# Side-chain requirements of a minibinder for a Pseudovibrio guanylyltransferase

The starting design was a largely helical, 65-residue minibinder that lay against the 3-phospho-D-glycerate guanylyltransferase of Pseudovibrio mainly through a short strand and two helices. All structures and binding effects described here were predicted by computation, and none was measured experimentally.

Target sequence: MTGLAPKTLVVVPVKDFAKAKSRLGPHLDATERATVAANLFAQTLRFLQDAQKPCSTAFDIAVVTSSLEIASTVNECSVHLILEGQEDGLNSALTTAALWAKAHGYETLCVLPADIAAPDFDEFERLLSLAGSPRSLVLCPAHDYGTNVLIATPPDAITFTYGNASFQKHQAQAAERGLDCVIAPSSSFSKDIDYMEDLADLQPRLLAKHGDRRAV

Starting binder sequence: MSDDDDEPIRLNSDEARASAELFDRMKRLRERGDGDAVLEILADAEDENLRRIARAAARLARRRR

Predicted starting complex, target first:
């Protein structure tokens, strides 16, 4: 039966929007930052759900969060919910997701951060196609030597070290553990919202509040 | 397709270790504000995969104003 179920889980880690950090902060108040974070998360889920049928790599979608508000929102979507017991940071959330994925029979975990401003289907499909070799790691670098997309086979192949200098730290683990390592730069997935600091570049819907649905 | 900087770079364990060390060196140089040293790293890269990795890292280190 394994040929009928996806072997890849794409996980989107997300935390309470009220605690959202943004380098757009000098020009946005806390409510506006939370709105942008919520809209980016919704955009990310919409992108993944639209990608599921046409993508050549079959995948399921999961959200990992400690926020009950976000958990309630996810229950109305066709995605898995991985609920953390408490907020212990991004790397703890991803460790929880990797263990969950392994326990549920997934062979590959793809981490997709919810702050990619303009995700592209063809580039996403290409990233997933690079993954799945036994004991392998696909890394999509971010600015400042960070990591955006990371694809691990098995899901717990590495210990997640998102944060300062994470790209080289993840690479070093691949070497130490004898993993096949693929570096996959991507113009859309290497560019997160922090590098679109010009408000003129933001799509209006990322700034729109739900209460403004007439304004679209 | 000849100049697609987005082409994937497959590394064995030795290359992955060398790449991690290269990125660490480039990050330290950037923290000191020595952007011209990136060109020196590109000139010193020992093989084609490390040169491609160094070029990708230099592109990603750029900031838009």

The binder's strand paired with a target strand, Ile9 and Leu11 forming backbone hydrogen bonds with target Ile183 and Cys181, respectively. Along binder helix 2, Ala16, Ser19 and Ala20 faced the target helix carrying Gln171, while Phe23, Met26, Lys27 and Arg30 gathered around target Tyr145. From binder helix 4, Ala56 rested on target Pro185 and Leu60 on target Pro141. This design was the first baseline.

## Round 1: P8L/A16W

Predicted affinity decreased with P8L/A16W. Binder Pro8 had rested on target Leu130, and binder Ala16 on target Ala175, but the variant could not be placed reliably. Tryptophan may have been too bulky between the helices, or losing proline may have loosened the loop before the strand.

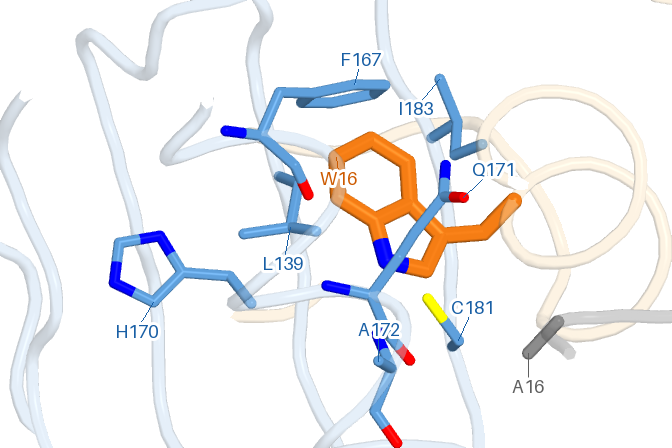
A16W overlaid on the earlier pose, with the old side chain gray, the new one orange, and target residues including Gln171, Cys181 and Ile183 blue. In every panel, a dashed line is a polar contact in that particular model; the text counts only contacts that most of the models share.

## Round 2: R17K/L60I

R17K/L60I left predicted affinity about the same. At binder position 17, lysine only grazed target Ala175, as arginine had. Binder Ile60 still lay against target Pro141 but lacked leucine's backbone hydrogen bond to target His143. These conservative mutations were tolerated but not kept.

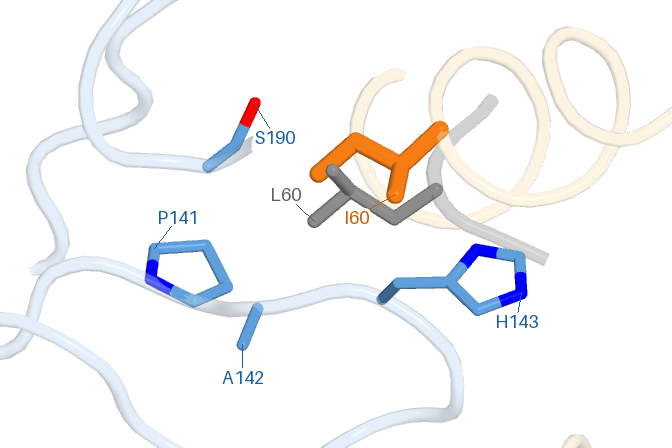
L60I beside target Pro141, Ala142, His143 and Ser190.

## Round 3: N49R

With N49R, predicted affinity increased, and the variant became the baseline. Neither side chain at this helix 4 position made a lasting target contact. Elsewhere, binder Ser13 settled against target Ala175, and binder Lys27 gained a salt bridge with target Asp144. The benefit was presumably indirect, perhaps a small adjustment in how the binder sat.

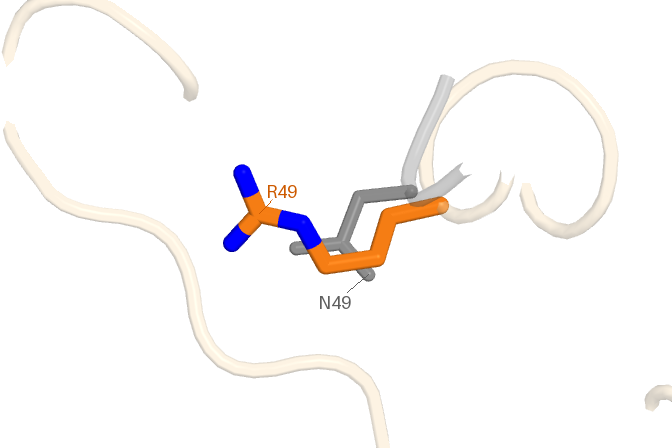
N49R, with no target residue near enough to be drawn.

## Round 4: R65W

The mutation R65W decreased predicted affinity. The binder's last residue had no stable target partner as either arginine or tryptophan. The salt bridge from binder Lys27 to target Asp144 disappeared, but no contact at the mutated site explained the result.

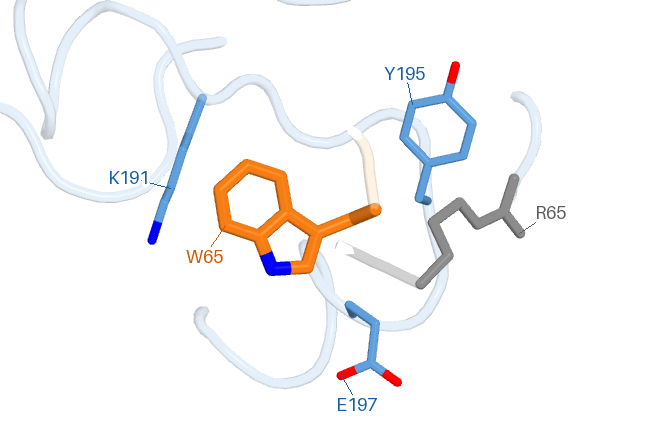
R65W with target Lys191, Tyr195 and Glu197.

## Round 5: I9L/R65M

For I9L/R65M, predicted affinity fell below the baseline. Binder Leu9 preserved the strand's hydrogen bond to target Ile183, and binder Met65 found no steady partner. Binder Arg63 now approached target Lys191, a potentially repulsive pairing of positive charges. Both variants lacking Arg65 had fared worse, suggesting an indirect role for it, although Leu9 could also have contributed here.

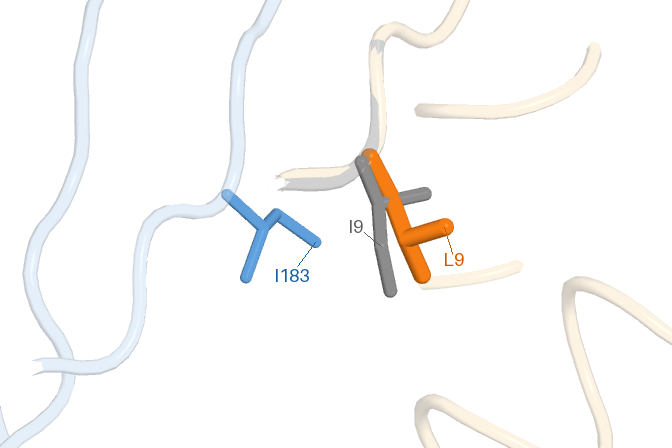
I9L next to target Ile183.

## Round 6: S19Q

S19Q sharply decreased predicted affinity. Ser19, on binder helix 2, had hydrogen-bonded to target Gln171, whereas the variant yielded no dependable binding arrangement. Glutamine can also form hydrogen bonds, so polarity alone seemed insufficient. The site probably required serine's short reach.

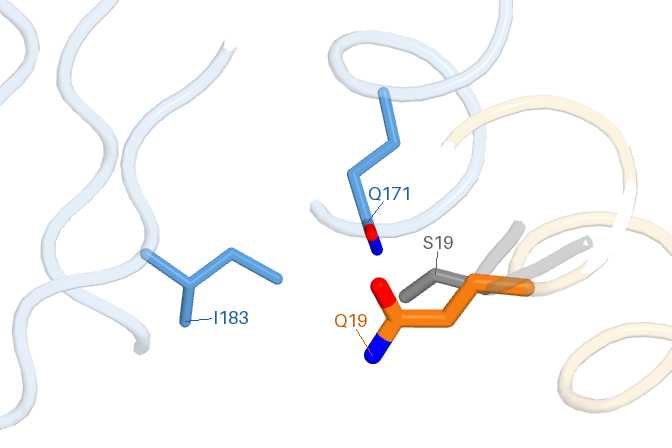
S19Q superimposed on the earlier pose, with target Gln171 and Ile183.

## Round 7: I9V/K27R

The pair I9V/K27R increased predicted affinity and was carried forward. Binder Val9 retained the backbone bond to target Ile183. On helix 2, Arg27 kept lysine's packing against target Tyr145 and Ala165 but not its salt bridge with target Asp144, which therefore appeared dispensable.

Binder Pro8, Asp24 and Ala56 gained contacts with target Ala184, Gln168 and Pro185, respectively, while binder Phe23 lost contact with target Gln168. Valine suits strands, and arginine's flat guanidinium group can lie against aromatic rings, but neither mutation could be credited alone.

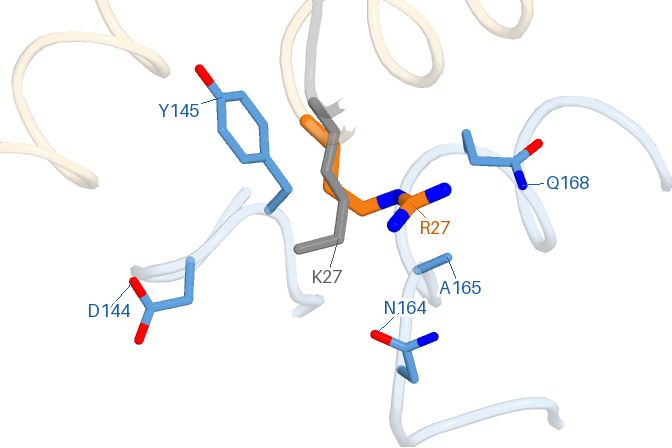
K27R among target Asp144, Tyr145, Asn164, Ala165 and Gln168.

## Round 8: A56L/A57V

Predicted affinity increased with A56L/A57V, and both mutations joined the baseline. On binder helix 4, Leu56 maintained alanine's contact with target Pro185. Binder Ala57 had only brushed target Tyr145, whereas valine packed against both that ring and target Pro141. The larger nonpolar side chains probably filled spare room, although their contributions were not separated.

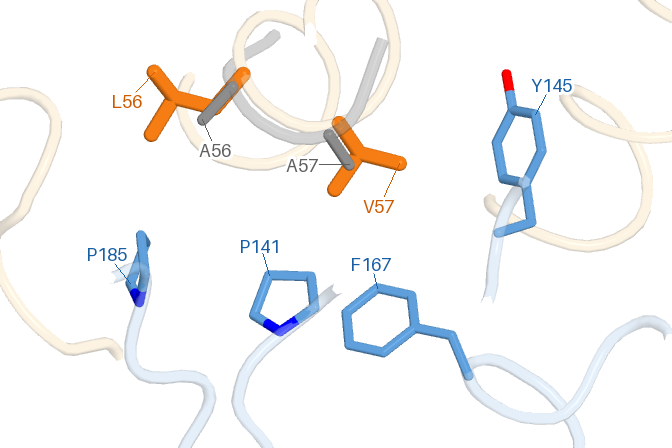
A56L/A57V with target Pro141, Tyr145, Phe167 and Pro185.

## Round 9: D5M/L60M

D5M/L60M produced a large decrease in predicted affinity. Position 5, in binder helix 1, scarcely reached target Pro185 before or after. Binder Leu60, which by now lay against target Ala142, His143 and Ser190, gave way to a methionine that contacted target Pro141, Tyr145 and Phe167 and formed a backbone hydrogen bond with target Asp144. Binder Ile53 also lost target Pro185, suggesting that the new contacts came at the cost of displacing helix 4.

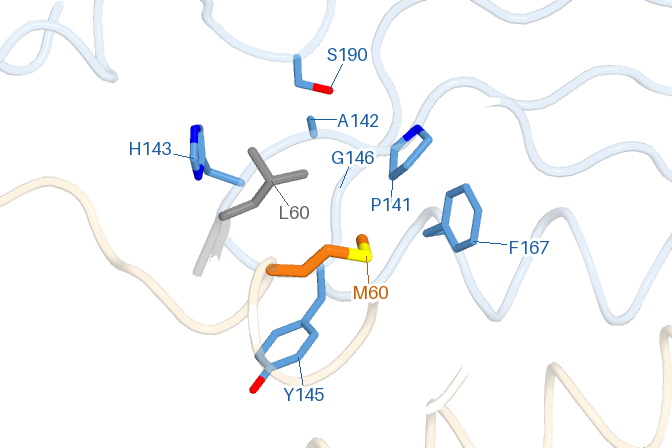
L60M amid target residues including Pro141, His143, Tyr145, Phe167 and Ser190.

## Round 10: R25E/R63E

Predicted affinity was essentially unchanged by R25E/R63E. Position 25, on binder helix 2, held no steady target contact with either charge. In the binder's tail, Arg63 had skimmed target Glu197, while Glu63 leaned on target His143, to which binder Leu60 gained a backbone hydrogen bond. The added contacts brought no net benefit, and the baseline stood.

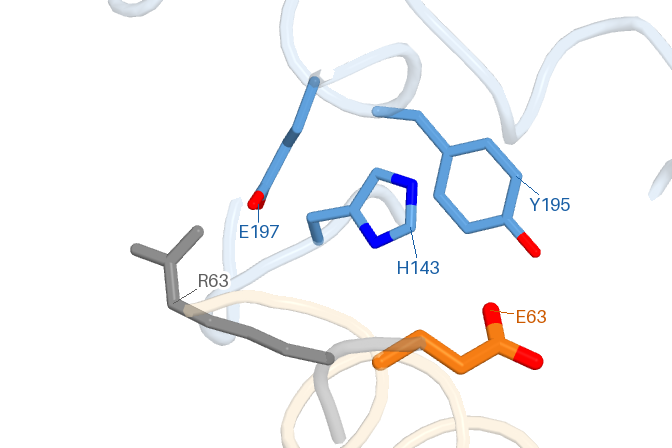
R63E near target His143, Tyr195 and Glu197.

## Round 11: D24S/R64H

D24S/R64H made no appreciable difference to predicted affinity and was not retained. On binder helix 2, Ser24 touched target Gln168 as aspartate had, so that contact apparently needed no charge. In the tail, His64 exchanged arginine's glancing contact with target Glu197 for a hydrogen bond to target Arg23.

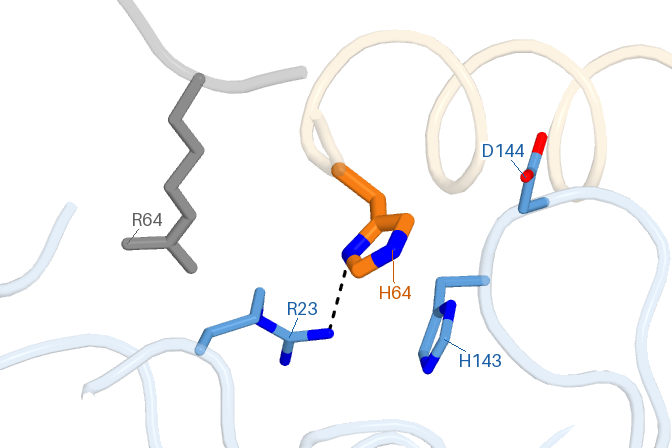
R64H with target Arg23, His143 and Asp144, the old binder overlaid on the new pose.

## Round 12: S19R/R63L

After S19R/R63L, predicted affinity decreased steeply. Binder Ser19 had bonded to target Gln171 and binder Arg63 had just reached target Glu197, but the variant's placement was too uncertain to assign contacts. Given the effect of S19Q alone, the long arginine was the likelier cause.

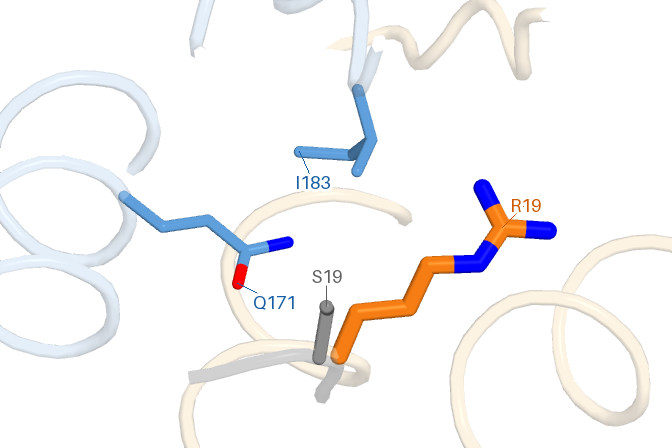
S19R beside target Gln171 and Ile183.

## Round 13: L60F

The single mutation L60F greatly decreased predicted affinity. Phenylalanine retained leucine's contacts with target His143 and Ser190 but lost target Ala142. With isoleucine tolerated in an earlier pair and the methionine variant strongly disfavored, this site seemed to prefer a compact, branched aliphatic side chain.

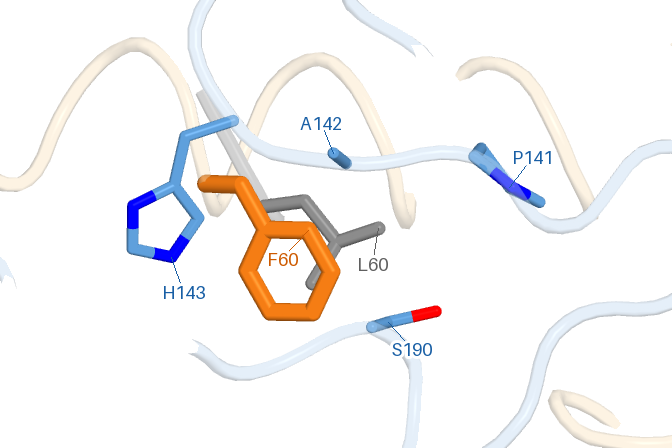
L60F with target Pro141, Ala142, His143 and Ser190.

## Round 14: A20Y/R64Y

A20Y/R64Y lowered predicted affinity substantially. Binder Tyr20 kept alanine's contacts with target Gln168 and Ala172 but lost target Gln171. Binder Tyr64 lay against target Arg23 and Tyr195, replacing a marginal contact with target Glu197. Nearby, binder Leu60 gained a backbone hydrogen bond to target His143, and binder Arg63 a salt bridge with target Glu197.

However, binder Met26 and Val57 parted from target Tyr145 and Pro141, respectively, and binder Arg30 lost its salt bridge with target Asp144. The ring at position 20 may have wedged helix 2 outward, outweighing the gains around the tail.

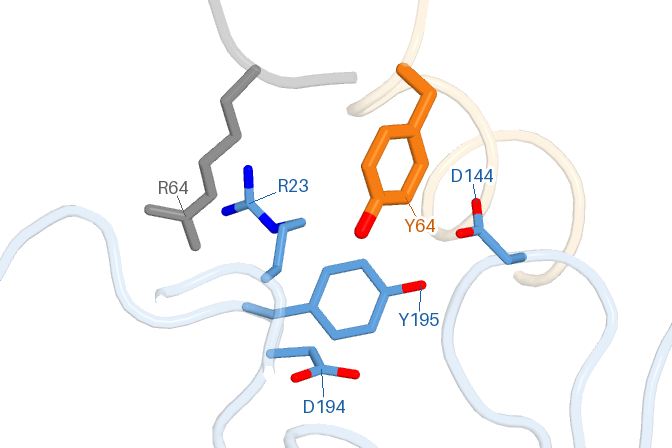
R64Y with target Arg23, Asp144, Asp194 and Tyr195, the old binder superimposed on the new pose.

## Round 15: S19F/A20G

With S19F/A20G, predicted affinity decreased markedly. Binder Phe19 traded serine's hydrogen bond for packing against target Phe167, Gln171 and Ile183, while Gly20 reduced alanine's close fit to slight contact with target Gln168 and Gln171. Binder Ala16 gained a backbone hydrogen bond to target Gln171, and binder Phe23 regained target Gln168. Yet binder Asp24, Met26 and Arg30 lost their respective interactions with target Gln168, Tyr145 and Asp144. Phenylalanine's bulk may have shifted helix 2, and glycine may have destabilized it.

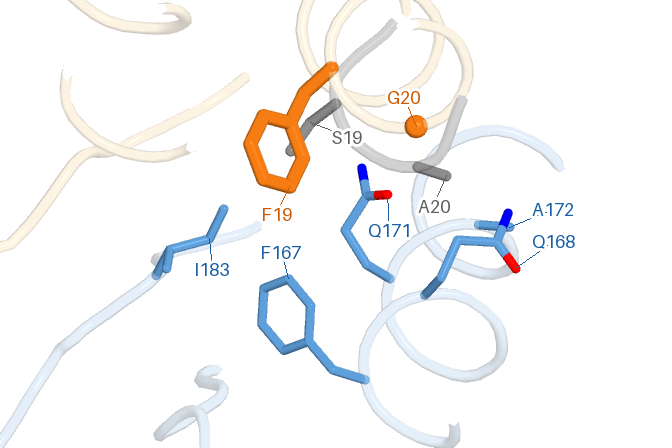
S19F/A20G facing target Phe167, Gln168, Gln171, Ala172 and Ile183.

## The final design and the target's preferences

The best design was the baseline established in round 8, carrying I9V/K27R/N49R/A56L/A57V. Its predicted affinity was far higher than that of the starting design, and its interface was modelled with confidence.

Final binder sequence: MSDDDDEPVRLNSDEARASAELFDRMRRLRERGDGDAVLEILADAEDERLRRIARLVARLARRRR

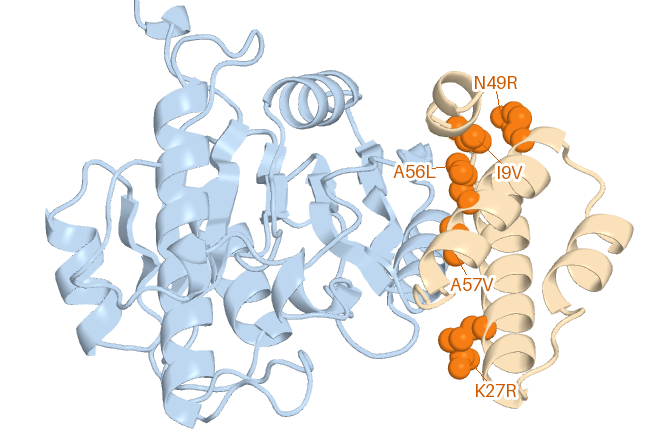
The final complex, with the target pale blue, the binder pale orange, and side chains differing from the start as orange spheres.

The predictions favored a binder strand at positions 9 to 11 paired with target Cys181 and Ile183, with valine at 9 in the best design. On helix 2, they favored small residues facing the target helix: alanine at 16 and 20 and, most clearly, a hydrogen-bonding serine at 19. Further along, binder Phe23 covered target Phe167, and the long side chains of Met26, Arg27 and Arg30 surrounded target Tyr145, with Arg30 also pairing with target Asp144. On helix 4, branched aliphatic residues at 53, 56, 57 and 60 suited the surface around target Pro141 and Pro185, while arginine at 49 appeared to help indirectly.

The predictions disfavored variants with bulky residues at binder positions 16, 19 or 20, methionine or phenylalanine at 60, or a hydrophobic replacement for Arg65, although only S19Q, L60F and R65W among these were tested alone. No variant that added tail contacts increased predicted affinity. The favored design kept side chains small where the helices met and added modest nonpolar bulk where helix 4 appeared to have room.